# Reading mutations in a minibinder for an AlpA family regulator

The target is an AlpA family transcriptional regulator from Acinetobacter. The site of interest combines its N-terminal segment, a central loop and a helix near its C-terminus.

Target sequence: MNAAQQLPSFLQVKHLTSSKALPARTYITKTGENVGKVCVKREQPARNGLLPITAKTLWTWVREEKFPKPIKMNGVTVWNFDDVEKWLKSQAGK

Starting minibinder, 86 residues: SLSPEEEKREALEVLEILRKLSGFPFERRDFEEAFREYLESDEEGRERVVRRLMRRARSFSPMQRQFLLRELMRAVDRIEERRRSQ

Backbone model:
């Protein structure tokens, strides 16, 4: 059968945006109860969603009304696929 | 109430969007050929077309590939629905 029937009807930030890989790194807590404690940030792989933009850029576009507004579904912020599709077609030189 | 020619044109707009998003060329002719072959094929032939298209779109992200496939399927569905109503 075809995989297209399994495409979600609602998209989250992680589906719409991309991020670059981040290496593992270490830092020392500078404030709070744990000041001076060594903390480890683990390696994060790259993620490539629909658009070649970061989540920060996506939220800026939403705030500036340059991208469709999301809705809340059971506490999760999502965009309707059809709204995103319509937006993409409007950007294709129209 | 789009004509078959207009339905084909809308499906091809999806290809242009994906080319812009991906930053690499994907021949319009290849997509047009895939679209026509899909319409004319049985279930097994359609699976071969999808597999070939997905292989060619390997440099796209998984979400971009799913978007392309969904747009192809929706365009086909519109054309087939119009043919059935005639």
């Amino acid at each position: 059968m075809n995989a297209a029937q399994q495409l979600p009807s609602f998209l989250q930030v992680k589906h719409l945006t991309s991020s670059k890989a981040l290496p593992a790194r270490t830092y020392i807590t500078k404030t709070g109860e744990n000041v001076g404690k060594v903390c480890v940030k683990r390696e994060q792989p790259a993620r490539n969603g629909l658009l070649p933009i970061t989540a920060k850029t996506l939220w800026t576009w939403v705030r500036e009304e340059k991208f469709p507004k999301p809705i809340k579904m059971n506490g999760v912020t999502v965009w309707n696929f059809d709204d995103v599709e319509k937006w993409l077609k409007s950007q294709a030189g129209k | 109430s789009l004509s078959p020619e207009e339905e084909k044109r809308e499906a091809l707009e999806v290809l242009e969007i994906l080319r812009k998003l991906s930053g690499f060329p994907f021949e319009r002719r290849d997509f047009e050929e895939a679209f026509r072959e899909y319409l004319e094929s049985d279930e097994e032939g359609r699976e071969r077309v999808v597999r070939r298209l997905m292989r060619r779109a390997r440099s796209f992200s998984p979400m971009q590939r799913q978007f392309l496939l969904r747009e192809l399927m929706r365009a086909v569905d519109r054309i087939e629905e119009r043919r059935r109503s005639q």

Every structure and binding effect here is a prediction, and none of these binders has been made or tested. Each round mutates the best design so far. Mutations always belong to the binder, and target residues are identified as such.

## Round 1

Q: What happens when R70L replaces an arginine on binder helix 4 with leucine?

A: It scores below the starting design. The swap removes a positive charge and hydrogen-bond donors, but neither binder is reliably placed on the target, so contacts cannot explain the drop.

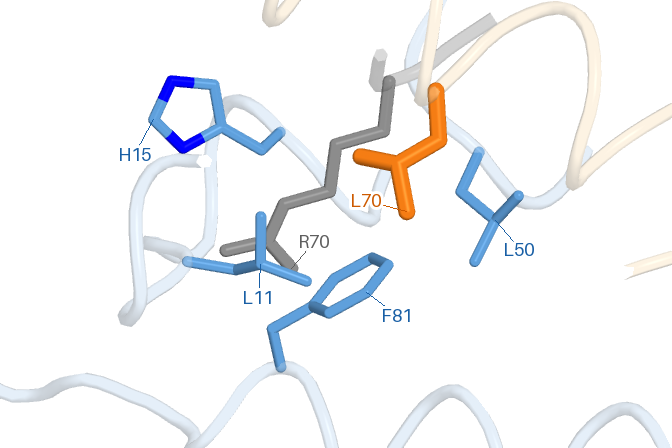
R70L near target Leu11, His15, Leu50 and Phe81, with the old binder overlaid on the new pose, the old side chain gray, the new one orange and target residues blue. Here and below, any dashes link polar atoms that lie close in one sampled model; a bond that most other predictions lack is treated as absent in the text.

## Round 2

Q: How does E13W, from glutamate to tryptophan on helix 1, fare?

A: It is predicted to be tolerated, with about the same score, and is not kept. With either the acid or the large aromatic ring, the binder's placement is uncertain.

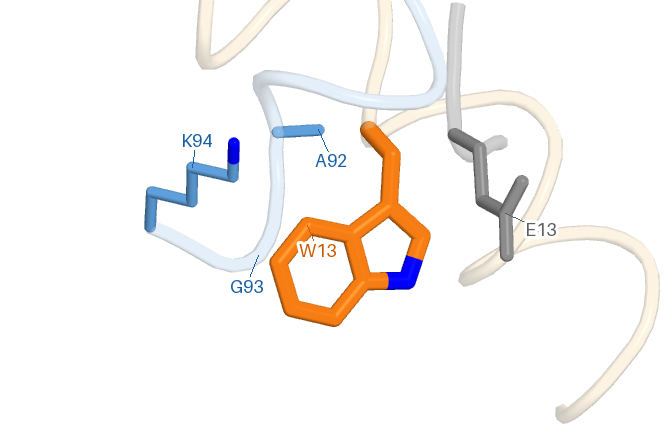
E13W with target Ala92, Gly93 and Lys94.

## Round 3

Q: On helix 4, Q64N/L69Y/E71R shortens an amide, adds an aromatic ring and reverses a charge. What follows?

A: The combination is inferior by the score and is dropped. No dependable interface emerges, and the three effects cannot be separated.

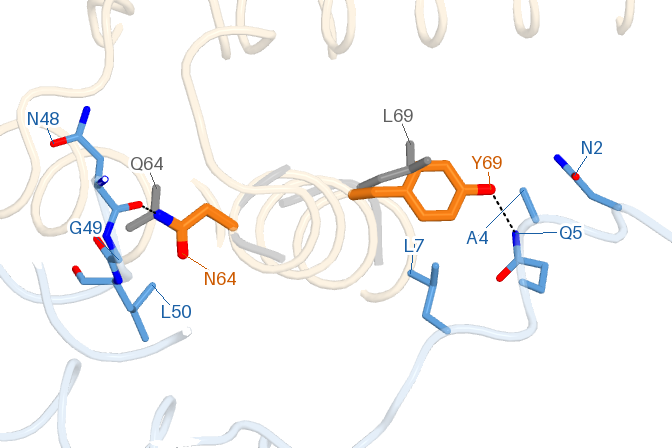
Q64N and L69Y, old binder overlaid on the new pose, near target Gln5, Leu7, Asn48 and Leu50.

## Round 4

Q: What about M63R/Q66K, which adds two positive charges to helix 4?

A: The pair is predicted to be damaging, so the start stands. Charged groups are generally costly to bury, but the models are too uncertain to say whether that happens here.

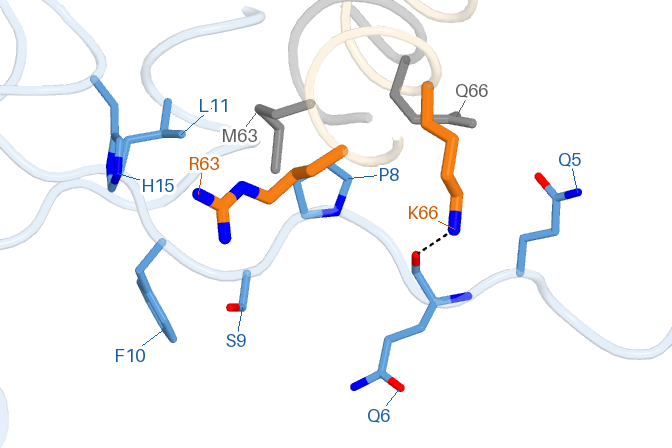
M63R/Q66K in an overlay of both binders, with target Gln5, Gln6, Ser9 and His15.

## Round 5

Q: L69R/E71D/R74E redistributes charge along helix 4. Which way does the score move?

A: It falls below that of the start, which is retained. A leucine becomes basic, an acid shortens and an arginine becomes acidic, with no trustworthy contacts to show which matters.

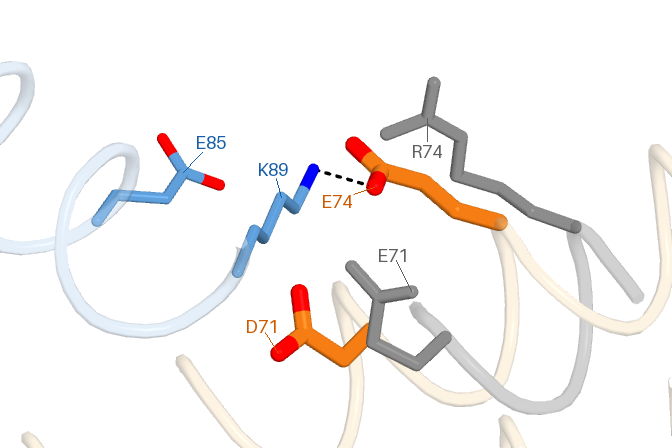
E71D and R74E, with the binders superimposed, beside target Glu85 and Lys89.

## Round 6

Q: I17L/L69D moves a side-chain branch on helix 1 and puts an acid on helix 4. What is the result?

A: The variant scores below the start and is set aside. Aspartate tends to suit helices less well than leucine, a possible cause, though neither mutation is isolated and the docking is unresolved.

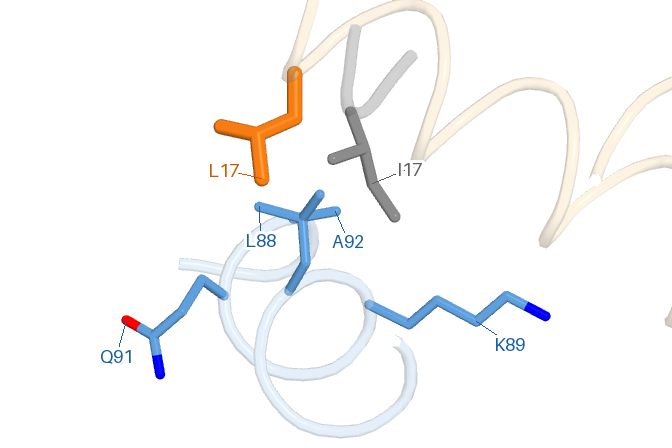
I17L with target Leu88, Lys89, Gln91 and Ala92.

## Round 7

Q: S61T adds a methyl group in the loop before helix 4. How does it compare?

A: It scores about level with the start and is not carried forward. Whereas Ser61 has no reliable placement, binder Thr61 rests against target Asn48 and hydrogen-bonds to the backbone of target Gly49. A small hydroxyl side chain plausibly suits this loop, yet clearer contacts need not mean a higher score.

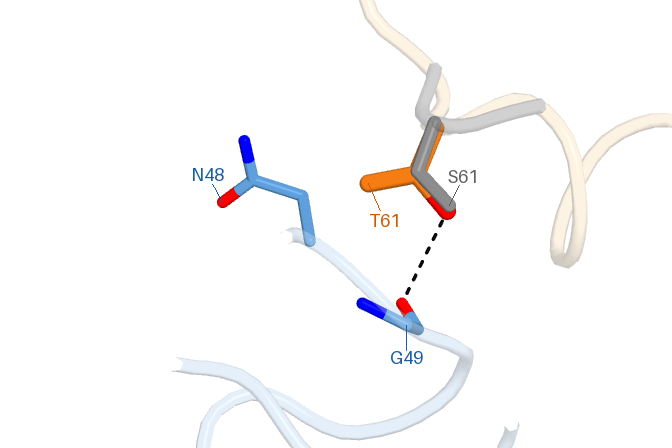
S61T beside target Asn48 and Gly49.

## Round 8

Q: Suppose F67I/R70V puts two beta-branched residues into helix 4. What then?

A: The change is predicted to be damaging and is discarded. Both side chains shrink, and branching near the backbone can disfavor a helix, but no well-defined complex confirms either explanation.

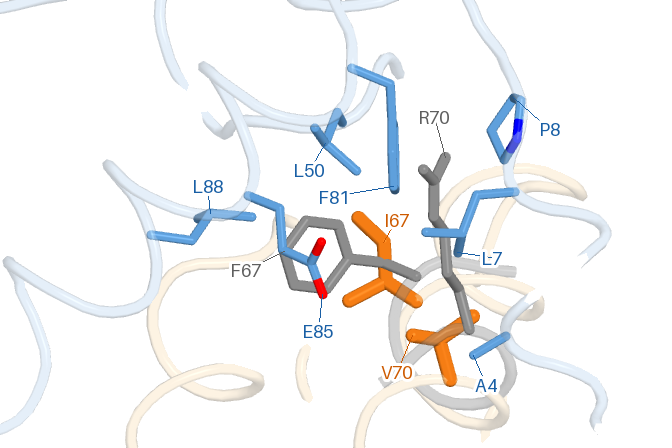
F67I/R70V among target Leu7, Leu50, Phe81, Glu85 and Leu88.

## Round 9

Q: F67R/L69M/R70W exchanges aromatic and basic positions on helix 4, with methionine between them. Where does it land?

A: It is inferior to the start by the score and is not adopted. The binding geometry remains unclear, leaving the cause open.

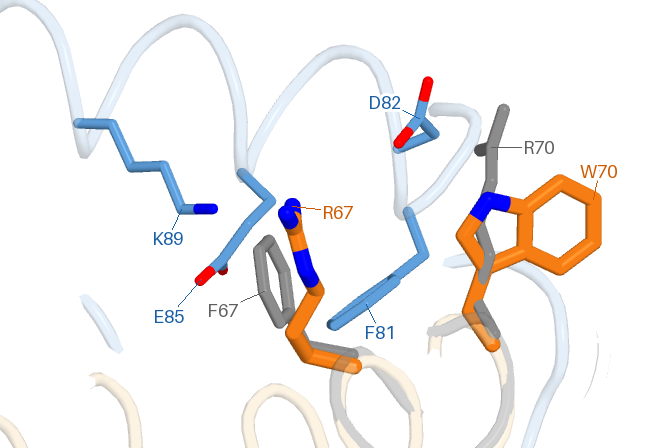
F67R and R70W, old binder overlaid on the new pose, with target Phe81, Asp82, Glu85 and Lys89.

## Round 10

Q: What does V14G/F67L do by trimming side chains on helices 1 and 4?

A: It scores below the start, which stays. Glycine may loosen helix 1, and both mutations remove nonpolar surface, but these are inferences without firm contacts behind them.

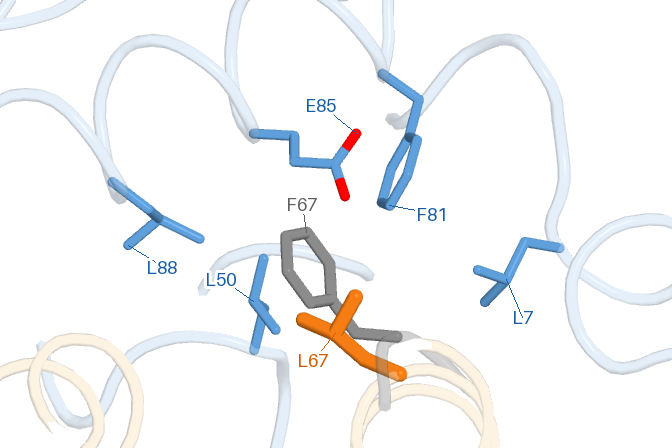
F67L with target Leu7, Leu50, Phe81 and Leu88.

## Round 11

Q: P62N replaces the proline at the beginning of helix 4. Does it matter?

A: It is predicted to be tolerated, with no real gain, so Pro62 stays. The proline's contacts are unknown, and binder Asn62 finds no consistent partner on the target, which may explain the indifference.

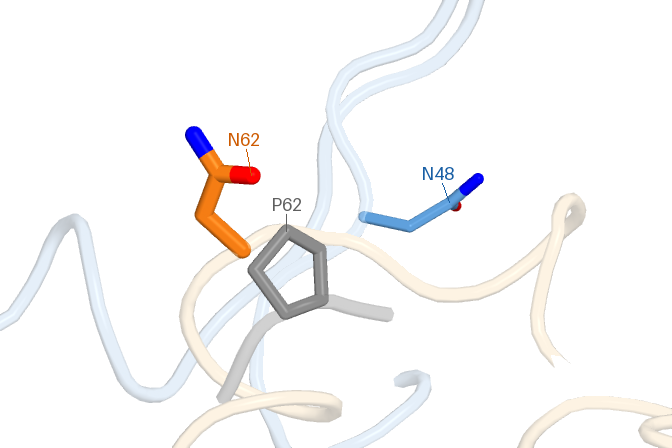
P62N near target Asn48.

## Round 12

Q: E47M/L69D/R70L removes charges on helices 3 and 4 while turning a leucine into an acid. What is the verdict?

A: By the score it is inferior, and the start remains the best design so far. Neither binder docks convincingly. R70L is unfavorable alone and may contribute here too.

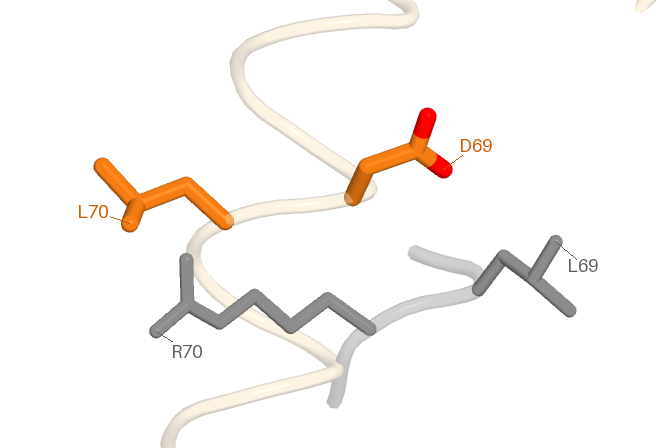
L69D and R70L in an overlay of both binders, with no target residue close enough to draw.

## Round 13

Q: On helix 1, I17S/K20R/L21I introduces a small polar residue and two conservative swaps. What comes of it?

A: It scores far above the start and becomes the best design so far. An uncertain placement gives way to a defined interface. Binder Ser17 lies against target Leu88 and hydrogen-bonds to its backbone, while binder Arg20 hydrogen-bonds to the backbone of target Gln91. Binder Ile21 nestles against target Trp87 and Gln91.

Backbone carbonyls near the end of a helix often lack partners, so this end of the target's helix may welcome donors such as serine and arginine. The mutations arrive together, however, and none can claim the gain alone.

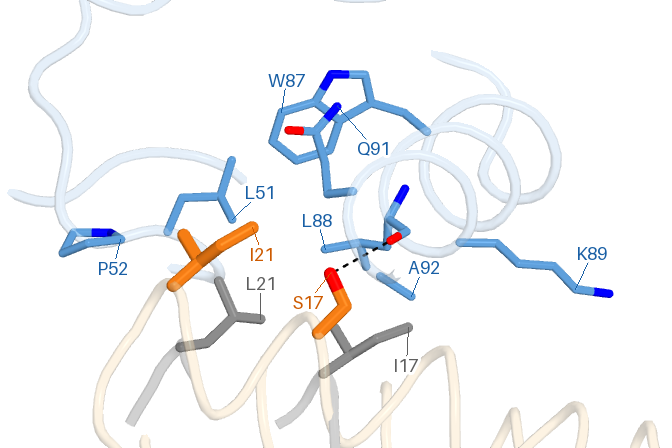
I17S and L21I with target Pro52, Trp87, Leu88 and Gln91.

## Round 14

Q: L18Y/R74Y places a tyrosine on each of helices 1 and 4. How does the design respond?

A: It scores below the best design so far, so Leu18 and Arg74 stay. Like the leucine, binder Tyr18 touches target Leu50 and Leu88, and it adds a hydrogen bond to the Leu50 backbone. But binder Arg74 forms salt bridges with target Asp82 and Glu85, which Tyr74 only grazes.

Binder Ser61 also loses its hydrogen bond to target Gly49, and binder Gln64 its packing against target Leu50. Lost charge pairing could explain the decline, as could extra bulk at position 18 shifting the binder.

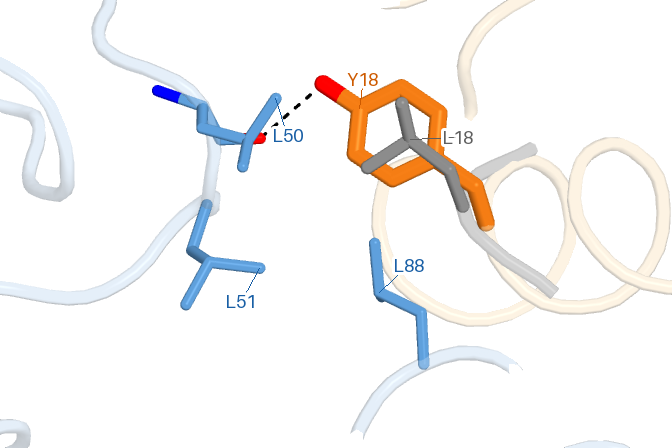
L18Y with target Leu50, Leu51 and Leu88.

## Round 15

Q: F24A/E71M removes a ring from a binder loop and an acid from helix 4. What is the effect?

A: The pair is predicted to be advantageous, and both are carried forward. Binder Glu71 sits against target Glu85, bringing two negative charges together, whereas Met71 keeps the contact without the charge. Position 24 makes no lasting target contact before or after.

Elsewhere, binder Ile21 trades target Gln91 for Pro52, and binder Gln66 and Phe67 gain packing against target Gln5 and Leu7, respectively. Relief of repulsion is a likely explanation, although F24A may contribute.

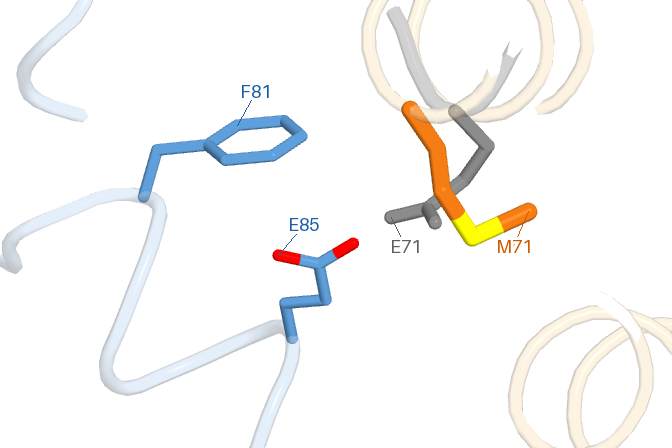
E71M beside target Phe81 and Glu85.

## Round 16

Q: What happens when R19A shortens an arginine on helix 1 to alanine?

A: The variant is superior by the score, and the mutation is kept. Neither side chain steadily touches the target, so direct contacts do not explain the gain. Binder Ile21 regains target Gln91, while binder Ser17 loses its packing against target Leu88 and a hydrogen bond to the backbone of target Ala92. Binder Arg74 also slips off target Phe81. Alanine may act indirectly, by favoring the helix or adjusting how it sits.

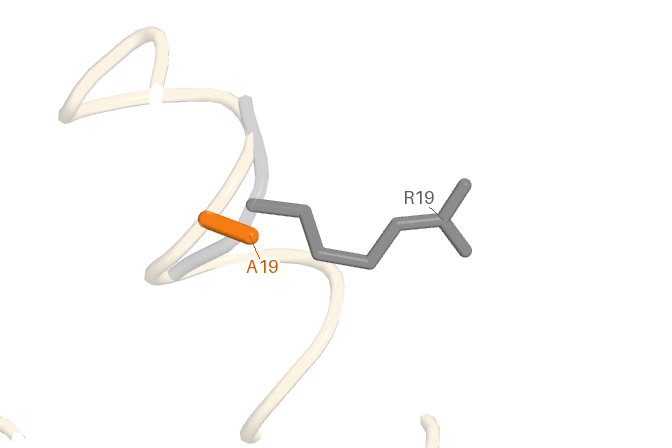
R19A, with no target residue near enough to draw.

## What the target asks of a binder

The best design overall carries I17S/R19A/K20R/L21I/F24A/E71M. It scores far above the start, and its interface is predicted with confidence.

Final sequence: SLSPEEEKREALEVLESLARISGAPFERRDFEEAFREYLESDEEGRERVVRRLMRRARSFSPMQRQFLLRMLMRAVDRIEERRRSQ

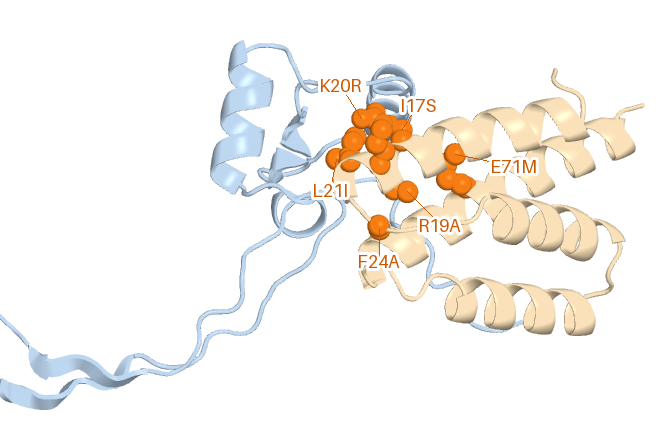
The final complex, with the target pale blue, the binder pale orange and side chains that differ from the start as orange spheres.

The predictions favor a nonpolar center built from binder helices 1 and 4. Binder Leu18 and Phe67 both cover target Leu50 and Leu88, flanked by binder Val14 and Met63, while binder Ile21 meets target Pro52, Trp87 and Gln91.

Around this center, they favor polar side chains that reach the target's backbone. Binder Ser17, Arg20, Ser61 and Gln64 hydrogen-bond there to target Leu88, Gln91, Gly49 and Leu50, respectively. Along the target's N-terminal segment, binder Gln66 pairs backbone to backbone with target Leu7, binder Arg70 hydrogen-bonds to target Leu7 and Ser9, and binder Leu69 and Met73 lean on target Gln6.

They also favor matched charges: binder Arg74 facing target Asp82 and Glu85, binder Glu10 facing target Lys89, and neutral binder Met71 beside target Phe81 and Glu85. Away from the interface, alanine is preferred to arginine at binder position 19.

The predictions argue against leucine at binder position 70. More tentatively, since the evidence comes from combined mutations, they discourage an acid at 71, tyrosines at 18 and 74 together, positive charges at both 63 and 66, and replacing binder Phe67 or Leu69.